Q: How does a binder grip a surface where oily side chains lie among charged ones? Covering the first is favorable, but burying the second without partners is costly. The target here is a putative bacterial toxin of the PIN family, from a toxin-antitoxin system, and the binder is a nanobody.

Target: MNTVPKEKKVKVVLDTNIIISGLIFQGKQRQVLNLFYKGSITVCISSPILKELSGVLYKKFNWDRKRIHNIIVKIGNKAILVNPREKISAVKEDADNRILECALESHCQFILSGDKKHLLPLKQYKGIRILSTAEFLKII

Starting nanobody: QVQLVESGGGLVQVGGSLRLSCVVSGSVNSLNLIGWYRQAPGKRREMVADIIGGDDPGYAGSVKGRFTISRDNAKKTSYLQMNNVKPEDTGVYYCRLITLYVYWGQGTQVTVSS

Modelled complex:
């Protein structure tokens, strides 16, 4: 009998700043994006996160719209796009609430964040662990 | 090739104690993120406890102070010590290991009786 359950790749939600740092700089965040691009981990994302990503790349990093479009398509084609049905107001910062609701909708195992003020101090949200990129890379 | 086998479940009286074990087999270098989840009938599977890295245990609020998770890397085994059990602790307890993949055991039944 060969009814062994198939293992599933770990699913993560990335804080917007993790994605930005991985796109712009060398380092641990880039390593996580590389795992995602090669299919070693599954990334879940939502339209609010993609919108924030686009806005920051445009306004703060001066990417032109064609370059932003290309990266949004690349990420969107590879990631699992979820549409959160539940609105979350668990923390003060609204962008962090969009991360939490994406994570809850996707049933991911981890949220990766560098936010030492709001997200990381929670340690977890409804059974979803919140880790720094360094902590995540040490585990896998 | 990775398999998780839980054991140690059974019937326990309210206020009593029980120790669950999860033996991991297969090609696994470490148990850097191993944990325990439980599911009562008609409810979602919920986190009970986990260990990240060497010595960073985490607990659900409902079990903090009563349950202790531990790990023996040489035996590739995780333990969940359940003390002062309550009726709401009844359910199927699952071991979970995360590497690049998520592995679950088959579960072990714990029933708390008055």
């Amino acid at each position: 009998m060969n009814t062994v359950p198939k293992e599933k790749k770990v699913k993560v939600v990335l804080d917007t700043n993790i994605i930005i740092s991985g796109l712009i700089f060398q380092g641990k965040q880039r390593q996580v994006l590389n795992l995602f691009y090669k299919g070693s981990i599954t990334v879940c994302i939502s339209s609010p996160i993609l919108k924030e990503l686009s806005g920051v790349l445009y306004k703060k990093f001066n990417w032109d719209r064609k370059r932003i479009h290309n990266i949004i398509v690349k990420i969107g084609n590879k990631a699992i796009l979820v549409n959160p049905r539940e609105k979350i107001s668990a923390v003060k910062e609204d962008a962090d609430n969009r991360i939490l609701e994406c994570a809850l909708e996707s049933h991911c195992q981890f949220i990766l964040s560098g936010d030492k003020k709001h997200l990381l101090p929670l340690k977890q949200y409804k059974g979803i662990r919140i880790l720094s990129t360094a902590e995540f890379l040490k585990i896998i | 090739q990775v398999q998780l086998v839980e054991s140690g479940g059974g019937l326990v009286q309210v206020g009593g104690s029980l120790r669950l074990s999860c033996v991991v087999s297969g090609s696994v270098n470490s148990l850097n993120l191993i944990g325990w989840y439980r599911q009562a009938p008609g409810k979602r599977r919920e986190m009970v406890a986990d260990i990240i890295g060497g010595d960073d245990p985490g607990y659900a609020g409902s079990v903090k102070g009563r349950f202790t998770i531990s790990r023996d890397n040489a035996k590739k085994t995780s333990y969940l010590q359940m003390n002062n059990v309550k009726p709401e602790d009844t359910g199927v307890y699952y071991c979970r290991l995360i590497t690049l993949y998520v592995y679950w055991g088959q579960g072990t039944q714990v029933t708390v009786s008055s």

A: Every structure and outcome here is a prediction, and none comes from a binding measurement. Numbering runs sequentially along each chain, without an antibody scheme. Each step edits the best design so far, called the reference, and is compared with it. The starting design has no reliable placement on the target.

Q: What happens with isoleucine 52 to arginine in the nanobody's CDR2 loop, together with leucine 100 to glutamine in CDR3?

A: Predicted binding is weaker. Both edits replace hydrophobic side chains with polar ones, but their effects cannot be separated, and neither design docks convincingly.

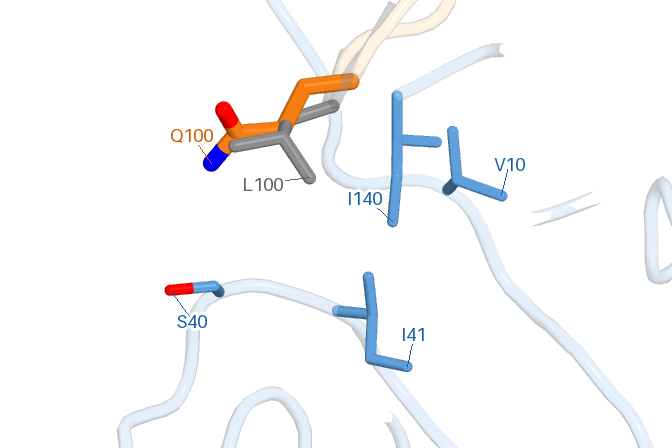
Leucine 100 to glutamine, with the old side chain gray, the new one orange, and target Val10, Ser40, Ile41 and Ile140 blue. The close-ups each come from a single predicted structure, whose polar contacts are dashed; only those that persist from model to model count as bonds in the text.

Q: And aspartate 50 to glycine, in CDR2?

A: This weakens predicted binding. A negative charge goes and the backbone gains freedom, but there are no trustworthy contacts to interpret.

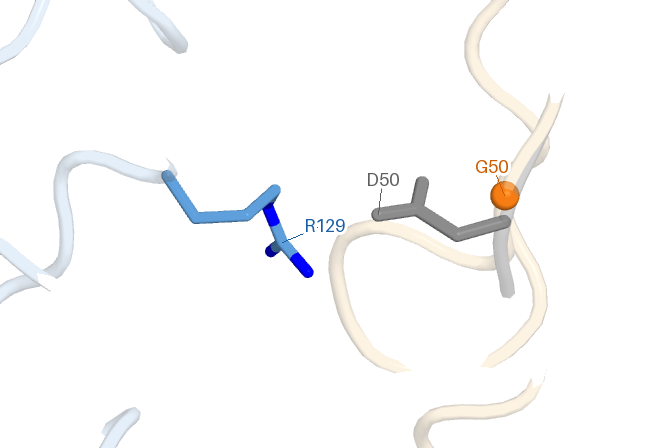
Aspartate 50 to glycine, with target Arg129.

Q: What about tyrosine 101 to glutamate, in CDR3?

A: The prediction is weaker binding. An acid replaces an aromatic ring, and the nanobody's placement remains uncertain.

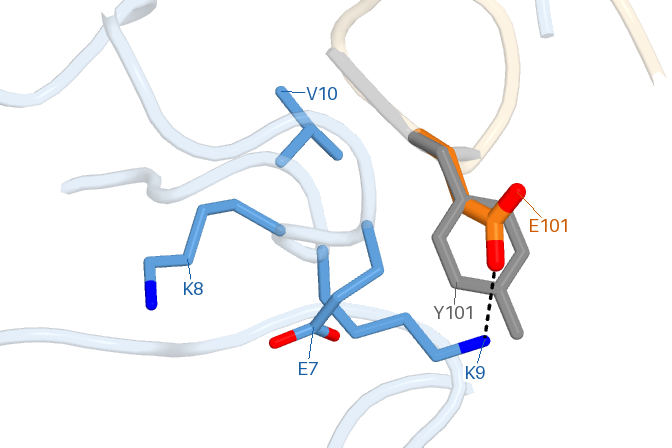
Tyrosine 101 to glutamate, with target Glu7, Lys8, Lys9 and Val10.

Q: How does leucine 33 to phenylalanine fare, in CDR1?

A: Predicted binding is again weaker. The side chain grows, but without a dependable pose its fit cannot be judged.

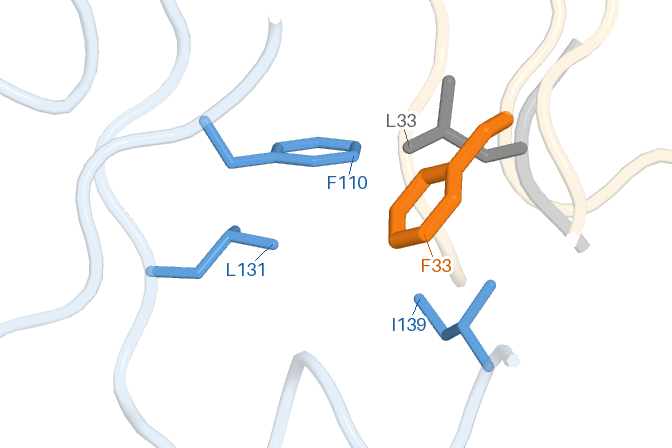
Leucine 33 to phenylalanine, with target Phe110, Leu131 and Ile139.

Q: And isoleucine 98 to phenylalanine, in CDR3?

A: It also gives weaker predicted binding. Exchanging a branched side chain for a ring leaves the docking unresolved, and the starting design is still the reference.

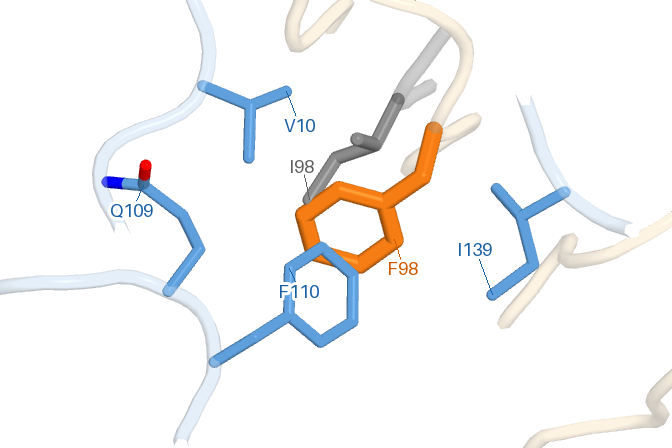
Isoleucine 98 to phenylalanine, with target Val10, Gln109, Phe110 and Ile139.

Q: What does leucine 100 to phenylalanine do?

A: Predicted binding is stronger, and this becomes the reference. A credible pose appears, with Phe100 against target Leu35, Ser40, Ile41 and Ile140, and its backbone hydrogen-bonded to that of target Val10. The ring plausibly suits this largely hydrophobic patch.

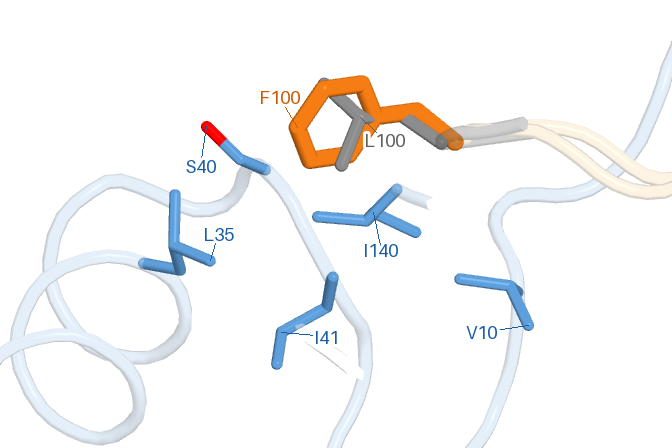
Leucine 100 to phenylalanine, with target Val10, Leu35, Ser40, Ile41 and Ile140.

Q: What about isoleucine 52 to leucine with glycine 54 to aspartate, both in CDR2?

A: Together they make predicted binding much stronger, and both are kept. Ile52 touches target Arg129 and Ile139, whereas Leu52 retains only Ile139. Asp54 has no consistent partner, but binder Asp56 gains a salt bridge to Arg129. That charge pairing may explain the gain, though neither edit can take sole credit.

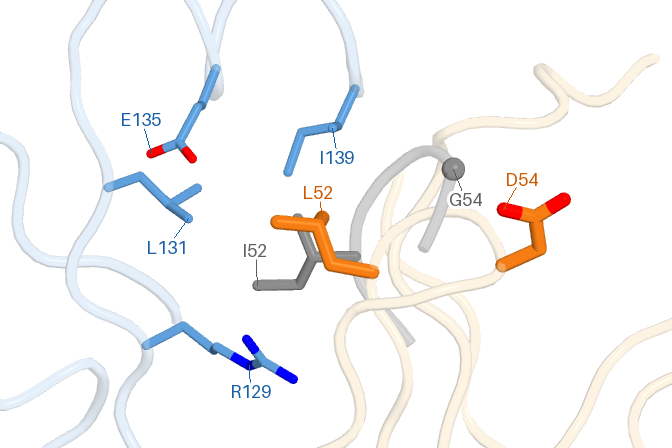
Isoleucine 52 to leucine and glycine 54 to aspartate, with target Arg129, Leu131, Glu135 and Ile139.

Q: And tyrosine 101 to aspartate?

A: Binding is predicted to weaken, so tyrosine stays. It lies along target Glu7, Lys8 and Lys9. Aspartate forms a salt bridge with Lys9 but loses Lys8 and brings its negative charge near Glu7. Repulsion and reduced coverage probably outweigh the bridge.

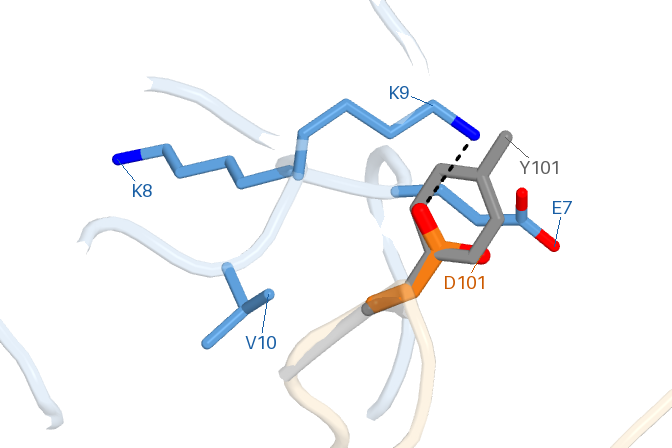
Tyrosine 101 to aspartate, with target Glu7, Lys8, Lys9 and Val10.

Q: What comes of aspartate 50 to threonine?

A: Predicted binding is much weaker, and the edit is dropped. Asp50 rests against target Arg129 in a salt bridge, while neutral threonine offers only hydrogen bonds. The charge seems important, which also fits the glycine result.

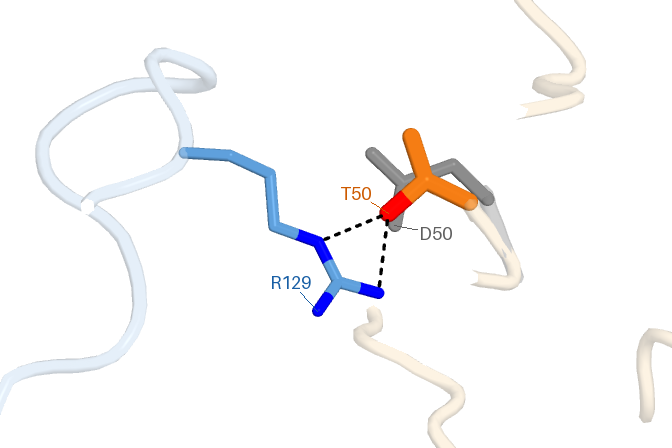
Aspartate 50 to threonine, with target Arg129.

Q: How about leucine 31 to asparagine, in CDR1?

A: This step strengthens predicted binding and sets a new reference. Leu31 has no lasting contact, whereas Asn31 meets target Lys138. A polar amide may suit that charged neighborhood better.

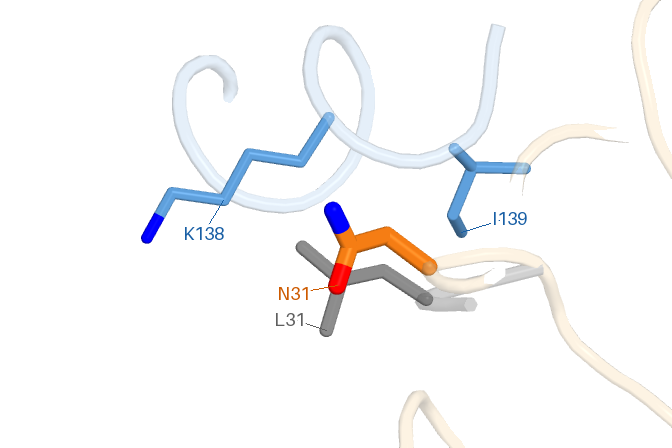
Leucine 31 to asparagine, with target Lys138 and Ile139.

Q: And leucine 52 to valine?

A: Predicted binding is essentially unchanged, so the reference stands. Leucine rests on target Ile139, while valine only grazes it and Arg129. Binder Asn29 and Asn32 gain hydrogen bonds to the target backbone, and binder Asp56 escapes the like charge of target Glu135, but binder Asn31 loses its contact. These shifts may cancel.

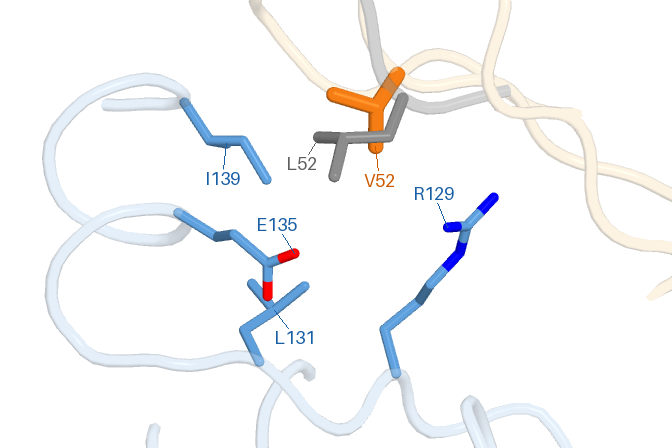
Leucine 52 to valine, with target Arg129, Leu131, Glu135 and Ile139.

Q: What about leucine 52 to threonine?

A: Stronger binding is predicted, and threonine joins the reference. It gives up target Ile139 and merely brushes Arg129, so the benefit is probably indirect. Binder Leu33 shifts from Arg129 to Ile139, binder Asn32 hydrogen-bonds to the Ile139 backbone, and binder Asp54 forms a salt bridge with target Lys138. Binder Asn29 loses its bond to the Lys138 backbone, and binder Asp56 again avoids target Glu135. The similarly sized valine brings neither the Leu33 shift nor the Asp54 bridge, so those may make the difference.

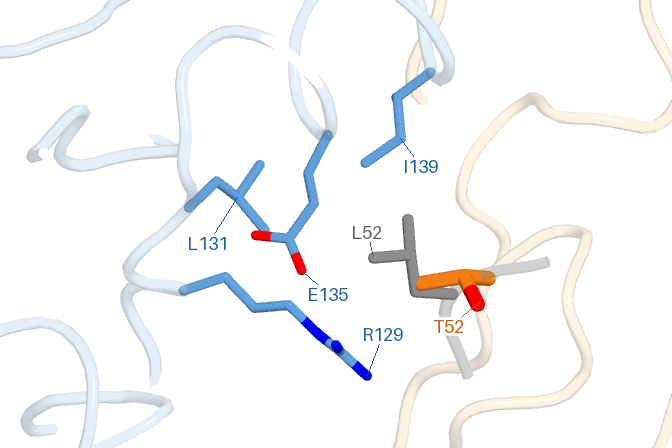
Leucine 52 to threonine, with target Arg129, Leu131, Glu135 and Ile139.

Q: What does phenylalanine 100 to leucine do, restoring the original residue?

A: Predicted binding stays about level, and Phe100 remains. Leucine keeps the backbone bond to target Val10 and the Ile140 contact, but loses Leu35, Ser40 and Ile41. Perhaps the ring matters less now that the other loops have more contacts.

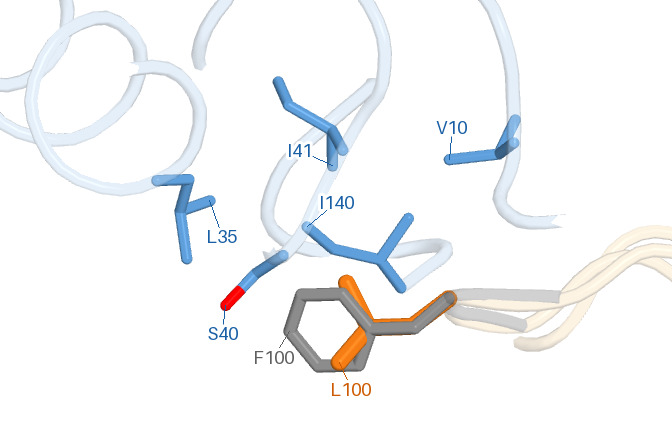
Phenylalanine 100 to leucine, with target Val10, Leu35, Ser40, Ile41 and Ile140.

Q: And phenylalanine 100 to tryptophan?

A: That weakens predicted binding and is discarded. Tryptophan has the same partners as phenylalanine, but binder Asn32 and Leu33 lose target Ile139, while binder Asn29 gains hydrogen bonds to the nearby target backbone. The larger ring may disturb how CDR1 sits.

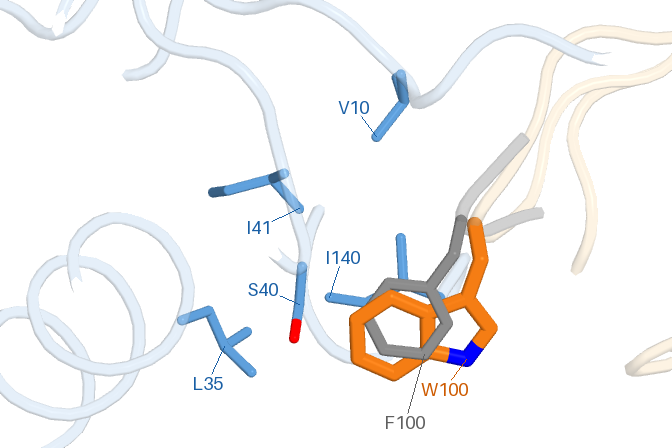
Phenylalanine 100 to tryptophan, with target Val10, Leu35, Ser40, Ile41 and Ile140.

Q: How does leucine 33 to tryptophan fare alongside phenylalanine 100 to isoleucine?

A: The pair gives much weaker predicted binding, and neither is kept. Trp33 adds target Arg129 and Leu131 to leucine's partners, Phe110 and Ile139, while Ile100 loses target Leu35. Binder Met47 leaves target Gly127, binder Asp50 fits less closely against Arg129, and binder Asp56 loses its salt bridge to target Lys123. Crowding near Arg129 is plausible, but this step isolates neither edit.

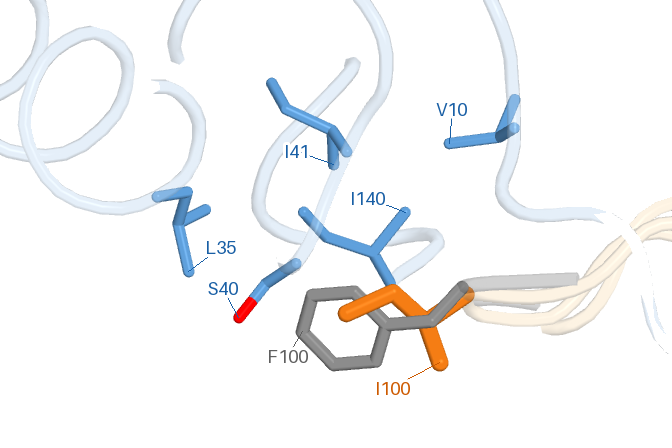
Phenylalanine 100 to isoleucine, with target Val10, Leu35, Ser40, Ile41 and Ile140.

Q: What about valine 102 to alanine, in CDR3?

A: Predicted binding becomes far weaker, so valine stays. It touches target Gln109 and pairs its backbone with that of target Lys8. Alanine loses both interactions, only skimming Lys8 and Val10, and binder Tyr103 loses target Glu7. New contacts from binder Gln3 and Ile98 to target Asn2 and Ile139, respectively, do not compensate. Valine favors an extended backbone and may hold this stretch in register.

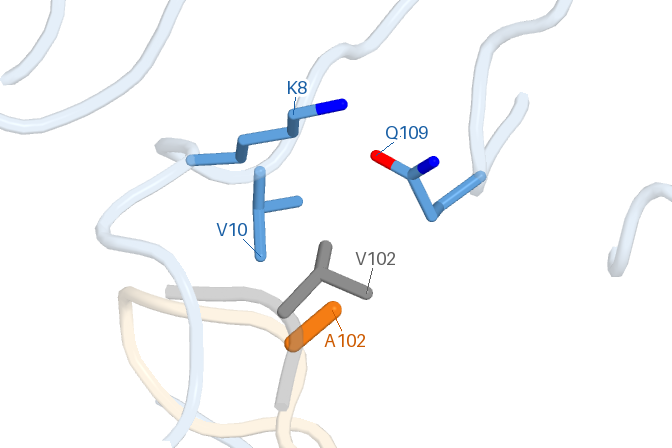
Valine 102 to alanine, with target Lys8, Val10 and Gln109.

Q: And isoleucine 51 to tryptophan, in CDR2?

A: Much weaker binding is predicted, leaving the reference unchanged. Ile51 hardly reaches target Arg129; Trp51 gains a backbone hydrogen bond to it, and binder Thr52 meets target Lys123. However, binder Asn31, Leu33 and Asp50 lose their close fit with target Lys138, Phe110 and Arg129, respectively. The added bulk probably displaces neighboring residues.

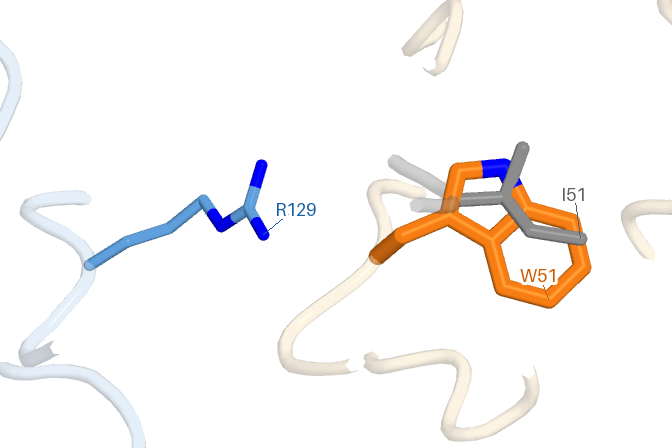
Isoleucine 51 to tryptophan, with target Arg129.

Q: Which design is best overall?

A: It combines leucine 31 to asparagine, isoleucine 52 to threonine, glycine 54 to aspartate and leucine 100 to phenylalanine. Its predicted binding is much stronger than the starting design's, and its interface is confidently modelled.

Its sequence: QVQLVESGGGLVQVGGSLRLSCVVSGSVNSNNLIGWYRQAPGKRREMVADITGDDDPGYAGSVKGRFTISRDNAKKTSYLQMNNVKPEDTGVYYCRLITFYVYWGQGTQVTVSS

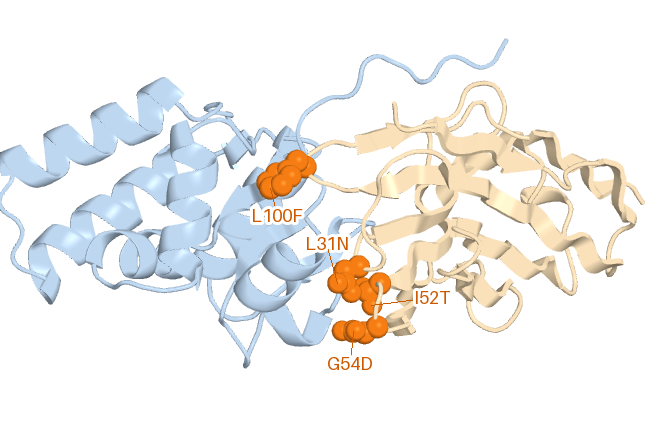
The final complex, with the target pale blue, the binder pale orange and side chains that differ from the start as orange spheres.

Q: So what does this target want from a binder?

A: The predictions favor a CDR3 that pairs its backbone with target Lys8 and Val10 through Val102 and Phe100, supported by hydrophobic Ile98 and aromatic Tyr101 and Tyr103. Position 100 suits phenylalanine, with leucine comparable in the improved design.

In CDR2, they favor acids: Asp50 and Asp56 facing target Arg129, Asp56 also reaching Lys123, and Asp54 facing Lys138, with a small, polar threonine at 52. In CDR1, they favor Leu33 against target Phe110 and Ile139, beside polar Asn31 and Asn32.

They argue against removing the charge at binder position 50, placing an acid at 101, shrinking Val102, or putting larger rings at 33, 51, 98 or 100. A new local contact is worth little if the rest of the interface loosens to make room for it.